The binder covers a largely helical, largely nonpolar surface of its target, coatomer subunit epsilon-1-like from seed plants. The binder is a 66-residue miniprotein.

Target sequence: MAVAAAPDHLFHLRNNFYLGSFQAAINNSDLPNLSPDNAVERDCLVYRSYIALGSYQLVINEIDSAAATPLQAVKLLALYLSNPHDKESTIASLKEWLADPAIGSNAILRLIAGIVFMHEEDYIEALKHTNAGGTMEL

Starting binder: GLSLKQQIYRNLISLEGMSGREARAIARAQGITIEELVLIVAFPVPRAELPRIRDRDRDRDRDRDQ

Predicted complex (target, then binder):
Amino acid sequence: MAVAAAPDHLFHLRNNFYLGSFQAAINNSDLPNLSPDNAVERDCLVYRSYIALGSYQLVINEIDSAAATPLQAVKLLALYLSNPHDKESTIASLKEWLADPAIGSNAILRLIAGIVFMHEEDYIEALKHTNAGGTMEL
Amino acid sequence: GLSLKQQIYRNLISLEGMSGREARAIARAQGITIEELVLIVAFPVPRAELPRIRDRDRDRDRDRDQ
Repeated sequence: MAVAAAPDHLFHLRNNFYLGSFQAAINNSDLPNLSPDNAVERDCLVYRSYIALGSYQLVINEIDSAAATPLQAVKLLALYLSNPHDKESTIASLKEWLADPAIGSNAILRLIAGIVFMHEEDYIEALKHTNAGGTMEL
Repeated sequence: GLSLKQQIYRNLISLEGMSGREARAIARAQGITIEELVLIVAFPVPRAELPRIRDRDRDRDRDRDQ
């Protein structure tokens, strides 16, 4: 099972996403033979690109209940943005997931929590749920 | 130290799995601040809330219409 360092199959996709070229990220996302972890990361970047383009309902419809925790978190963000009159239900679901010891430490879930609470201008909650990144040098 | 919002931005970048060096390199290449990078990559907002200079200057759709 020892494998030489594999090429970064997500390099082009990540670059498109972080440069804000969201349609290009989507258009270049057909990447076969990804490891399970890379496939989840690919899907997260693709659906976050759809969210950035405003395609919330597509994300909500395509991510089903069997999807991995990071994708479920992305779905919660789409639900939050698409349905502002029912956002408190989405926030309650988010808080329930964050409190679950089996999944609450997931980095993407905590990232989405930070985004949602920043949007709510609840900076105390945003800091509380993101406080694993204090070692980054910026 | 860092303001509350600045600490949250650093935490978001770290949760993204991006090193501080990578984040600075991306922000420098885009001509934006780290805070604006956080808005672009992590906070999906209507286009009107994002720095717009790059979108305006590099309109690919206009090139296609020729």

At the outset, binder helix 1 lies along target L111, G114, M118, Y123, L127 and T130. Helices 2 and 3 meet a patch around target Y18 and L19, and helix 3 also reaches target I115. Every structure here, and every gain, loss or tie, is computed rather than measured.

Each candidate carries one binder mutation and is compared with the parent sequence, the best design so far. Only a mutation that improves on the parent is carried forward.

What is your call on L15I: keep, cut, or indifferent?

Result: Cut; predicted binding worsens. In helix 1, L15 rests against target A107, R110, L111 and T130, whereas the isoleucine candidate cannot be placed reliably. Branching next to the backbone probably fits this site less well.

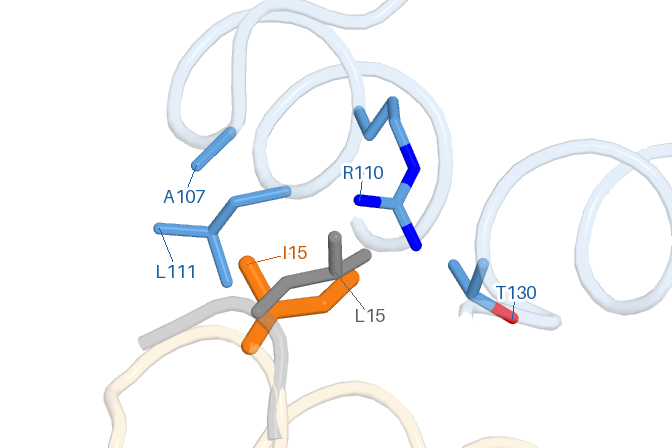
L15I beside target A107, R110, L111 and T130, with the old side chain gray, the new one orange and target residues blue. The close-ups each come from a single predicted structure, whose polar contacts are dashed; the text follows the consensus of the predictions, so the two can differ.

How would L12A change the binder's engagement with the target?

Result: It greatly weakens predicted engagement. L12, in helix 1, contacts target L111 and G114, and with alanine no dependable bound arrangement emerges. Glycine leaves a hollow on a helix surface, which alanine is probably too short to fill.

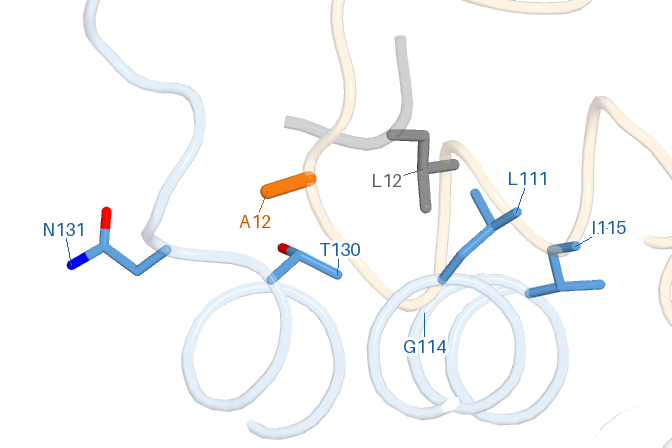
L12A, overlaid on the parent's pose, near target L111, G114 and I115.

How does I40L compare with the parent sequence?

Result: It probably matches the parent, so I40 stays. This helix 3 position loses its contact with target F22, and binder Q7 leaves target L127. Possibly in compensation, binder Q30 gains a hydrogen bond to the target Y18 backbone, and binder R60 a salt bridge with target E121.

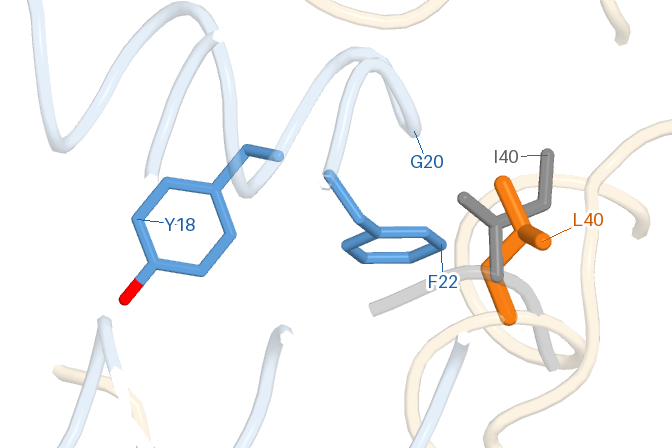
I40L near target Y18, G20 and F22.

Keep, cut, or indifferent on I13D?

Result: Cut; predicted binding falls sharply, and the bound position becomes uncertain. I13 has no consistent target contact, so contacts do not explain this. Aspartate is charged and a poor helix former, and may destabilize helix 1.

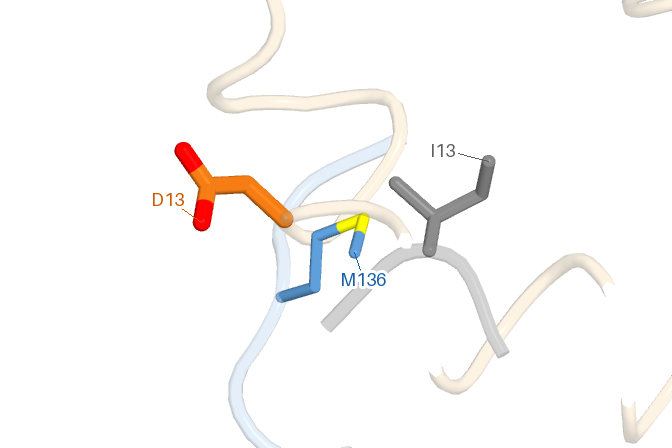
I13D, overlaid on the parent's pose, with target M136.

What would E16L do to engagement with the target?

Result: It strengthens predicted engagement and enters the parent sequence. In helix 1, E16 contacts target Y18 and L111, hydrogen-bonds to that tyrosine and forms a salt bridge with target R48. Leucine keeps the L111 contact and bonds to Y18 through its own backbone. The gain comes despite losing the salt bridge and the packing of binder L12 on target L111 and binder Q30 on target L19. Perhaps shielding glutamate from water costs more than its polar bonds repay.

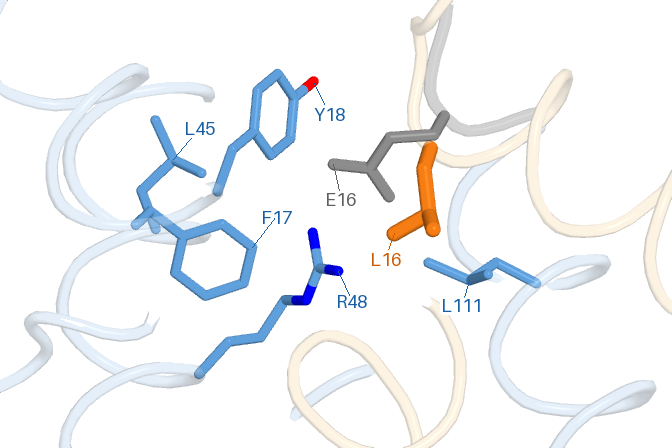
E16L among target Y18, R48 and L111.

How does K5W measure up against the parent?

Result: It probably underperforms. Both side chains reach from helix 1 to target M118 and Y123, so the large ring finds no new partner. Elsewhere some contacts form, while binder Q30 loses its hydrogen bond to the target L19 backbone. These mixed changes offer no clear cause.

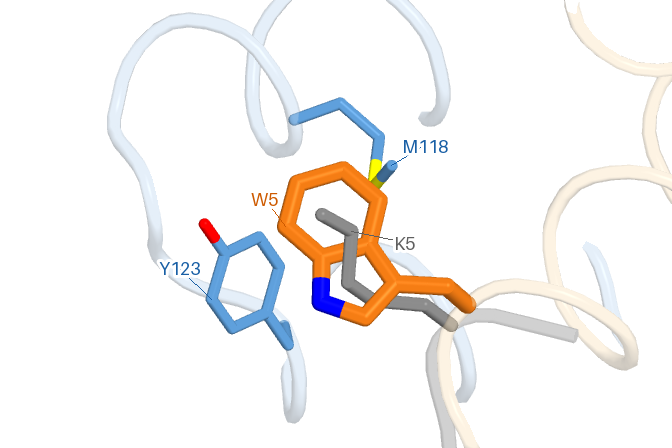
K5W beside target M118 and Y123.

Is Q30R a keep, a cut, or indifferent?

Result: Cut; modelled binding is much worse. Arginine preserves the hydrogen bond from helix 2 to the target L19 backbone and adds packing against that residue, so the contacts leave the drop unexplained. Its length or positive charge may be unwelcome here.

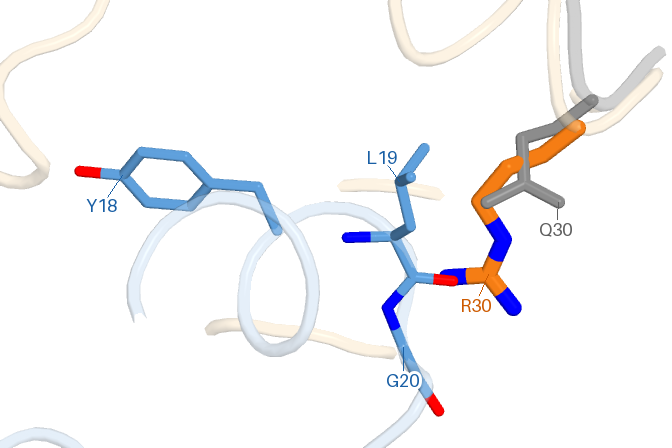
Q30R near target Y18, L19 and G20.

How would P44G alter the binder's hold on the target?

Result: It strengthens the predicted hold and is carried forward. Proline, in the loop after helix 3, lies against target I51 and A52, while glycine only grazes A52. Binder Q30 trades its hydrogen bond to target L19 for packing. Since direct contact shrinks, the benefit plausibly comes from a freer loop backbone.

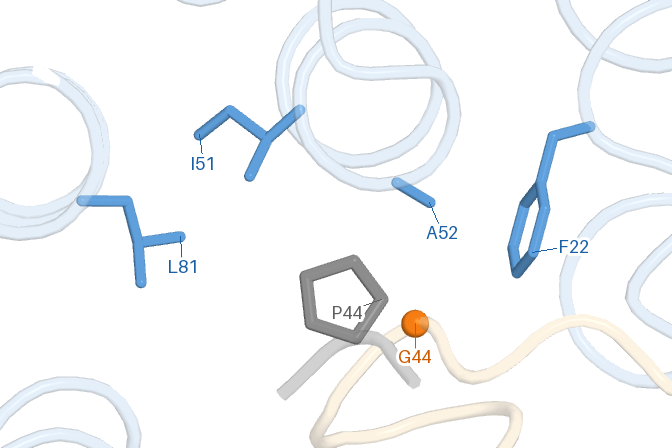
P44G near target F22, I51 and A52.

Where does L15F stand relative to the parent sequence?

Result: It probably underperforms by a wide margin. Phenylalanine meets the same target residues as leucine, A107, R110, L111 and T130, and binder L12 now touches target T130. No lost contact accounts for the decline. Taken with L15I, it suggests a site that suits leucine's particular size and shape.

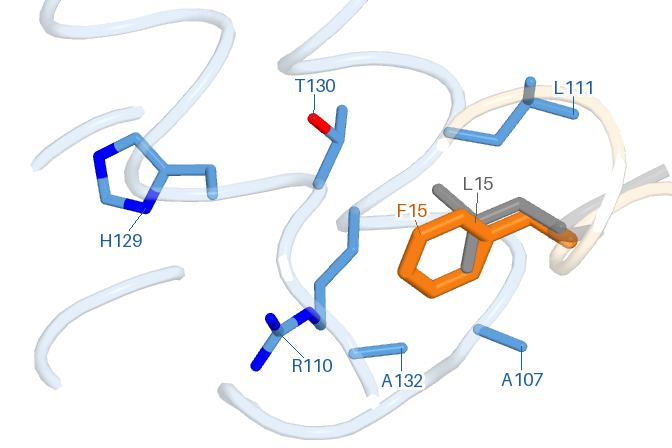
L15F among target A107, R110, L111 and T130.

Your call on L37F: keep, cut, or indifferent?

Result: Keep; predicted binding improves, and F37 joins the parent. From helix 3, leucine only brushes target Y18, whereas phenylalanine packs against it, a pairing of aromatic rings that likely helps. Binder L12 regains target L111, binder I40 meets target L19, and binder Q30 bonds to the target Y18 backbone. Binder L16 loses its hydrogen bond, and binder V41 leaves target F17.

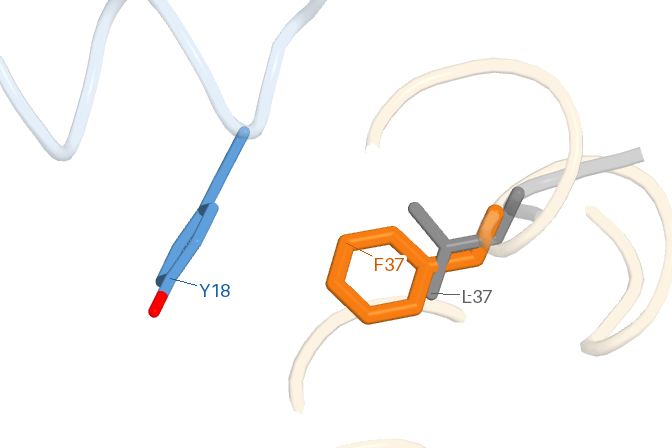
L37F beside target Y18.

How would engagement respond to I32L?

Result: It is predicted to weaken. Neither side chain at this loop position holds a target contact, yet binder I40 parts from target L19, binder P46 leaves target F22, and binder R47 loses its backbone hydrogen bond with target G20. Altered packing inside the binder may be shifting these distant residues.

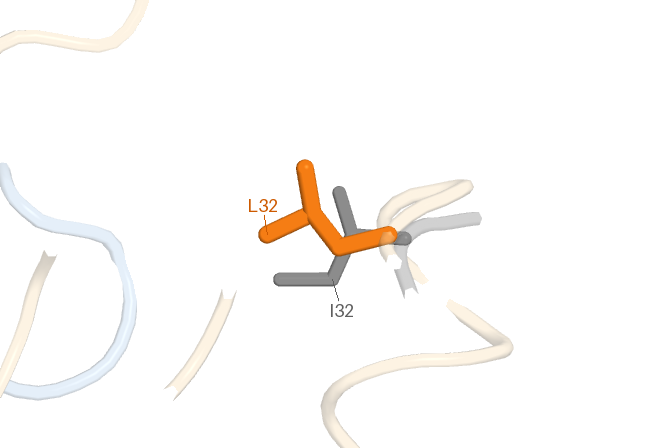
I32L, with no target residue close enough to draw.

How does I8V fare against the parent?

Result: It probably performs about the same, and I8 remains. Valine keeps helix 1 in contact with target M118, A126 and L127 but no longer reaches target Y123, while binder Q7 picks up target L127. A slightly smaller branched side chain appears sufficient.

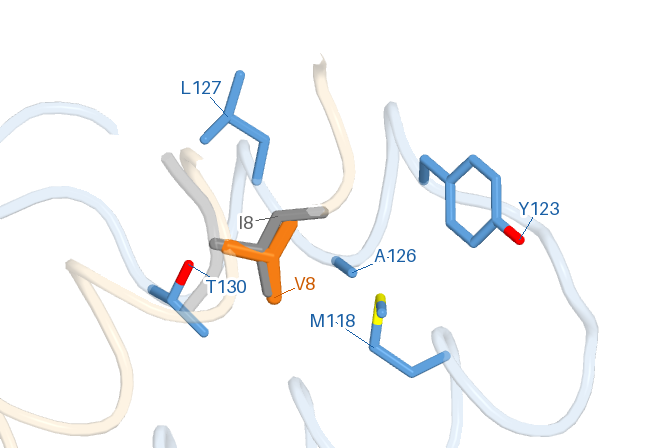
I8V among target M118, Y123, A126 and L127.

For V45I, is it keep, cut, or indifferent?

Result: Cut; computed binding worsens. The loop valine skims target G20 and F22, and isoleucine skims only F22. As with I32L, binder I40 and P46 lose their packing and binder R47 its backbone hydrogen bond. The extra bulk may nudge the loop out of position.

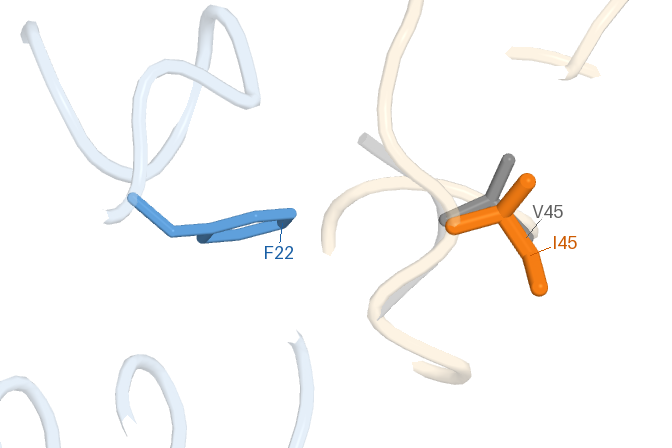
V45I near target F22.

What effect would A42V have on engagement?

Result: It weakens modelled engagement. Alanine in helix 3 sits against target I115, and valine also reaches target L111. Binder V41 regains target F17, but binder I26, P46 and I40 lose target Y18, F22 and L19, respectively. A larger side chain in this close space may wedge neighbouring surfaces apart.

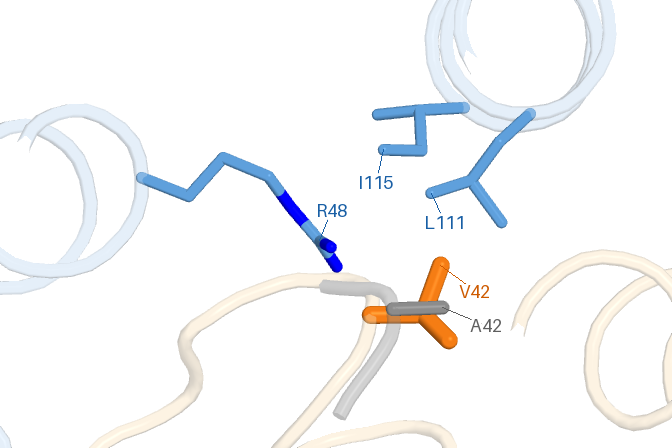
A42V near target R48, L111 and I115.

How does Q30G rate beside the parent sequence?

Result: It probably ties, so Q30 is retained. Glycine gives up both the hydrogen bond to the target Y18 backbone and the packing on target L19. These interactions seem to add little overall, which suggests that Q30R suffers from what arginine introduces.

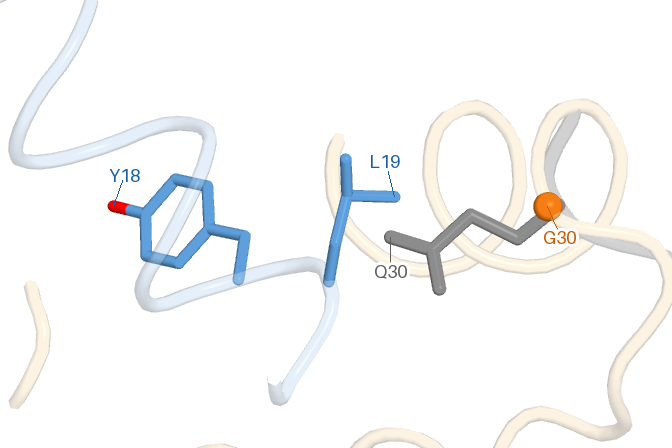
Q30G beside target Y18 and L19.

Would you keep I40R, cut it, or call it indifferent?

Result: Cut; expected binding drops steeply. Isoleucine contacts target L19, but arginine finds no lasting partner. The hydrogen bonds from binder Q30 and R47 disappear, as does the contact of binder P46 with target F22. Since leucine is tolerated in an earlier parent without steady contact, arginine's charge or length is the likelier problem.

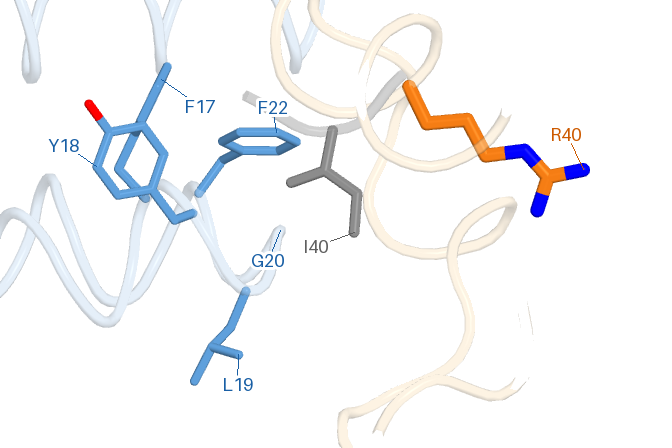
I40R near target Y18, L19, G20 and F22.

How would L12K affect the binder's engagement?

Result: It weakens predicted engagement severely. Leucine covers target L111 and G114, whereas the lysine candidate yields no trustworthy bound structure. Lysine has the length that alanine lacks, but would probably bury a charge in a nonpolar hollow.

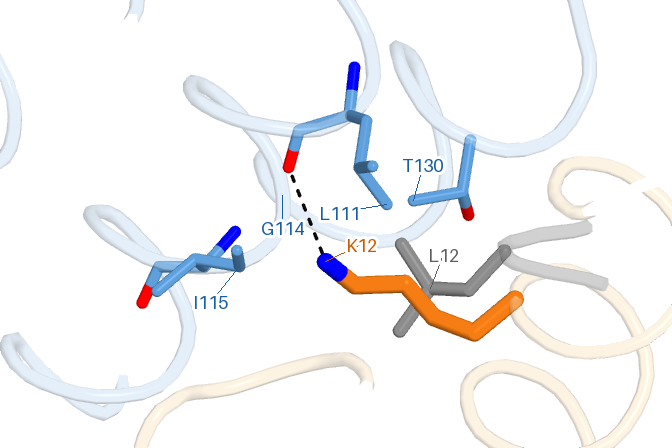
L12K near target L111, G114, I115 and T130.

How does G44P compare with the parent?

Result: It probably underperforms. Glycine lightly touches target F22 and A52, and restoring proline recovers packing on target I51 and A52. However, binder I26 leaves target Y18, binder I40 leaves target L19, and binder R47 loses its bond to target G20. Backbone freedom again seems worth more than proline's own contacts.

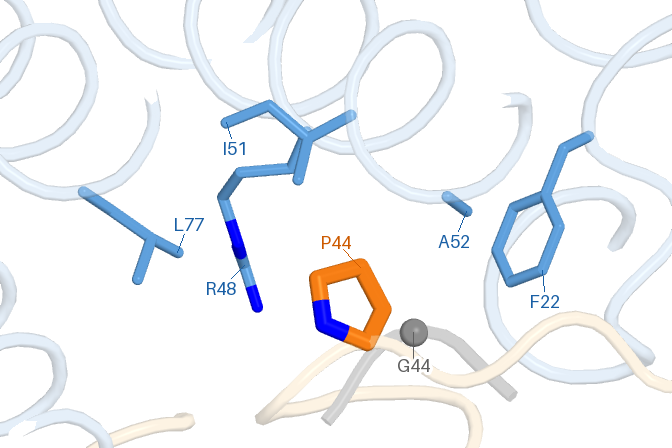
G44P near target F22, I51 and A52.

What is the call on F37R: keep, cut, or indifferent?

Result: Cut; predicted binding is far worse. Arginine still lies against target Y18 and adds a hydrogen bond to its backbone. Binder L16 and V41 recover earlier interactions, but binder Q30 loses its hydrogen bond, and binder I40 and P46 their packing. A neutral ring probably supports this patch better than a flexible, charged chain.

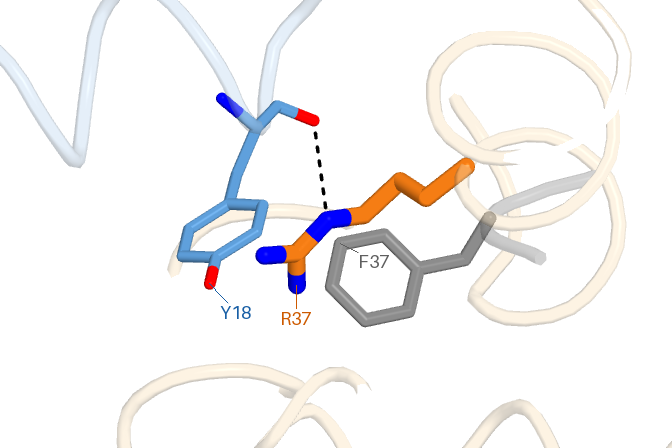
F37R beside target Y18.

The best design combines E16L, P44G and L37F. It is predicted to bind far better than the starting binder, and its interface is modelled with confidence.

Final binder: GLSLKQQIYRNLISLLGMSGREARAIARAQGITIEEFVLIVAFGVPRAELPRIRDRDRDRDRDRDQ

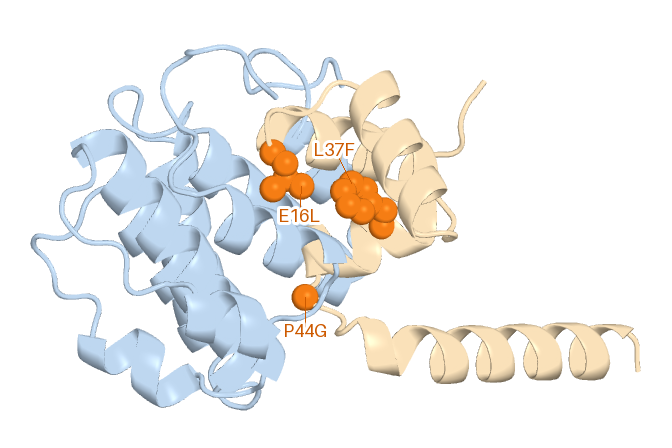
The final complex, with the target pale blue, the binder pale orange and the positions changed by E16L, L37F and P44G as orange spheres.

Against this target, the predictions favor a nonpolar face on binder helix 1. They prefer leucine at position 12, over target L111 and G114, and at position 15, among target A107, R110, L111 and T130. Leucine also beats glutamate at binder position 16, even at the cost of a salt bridge, while position 8 accepts isoleucine or valine.

In and after binder helix 3, they favor phenylalanine at 37 against target Y18, isoleucine or leucine at 40, a small alanine at 42 against target I115, and glycine at 44. Binder I32 and V45 are best retained despite little direct contact, whereas the side chain of binder Q30 appears dispensable.

The predictions argue against arginine at binder positions 30, 37 and 40, alanine or lysine at 12, aspartate at 13, and added bulk at 5, 15, 42 or 45. Overall, they favor well-fitted nonpolar side chains over extra size or charge.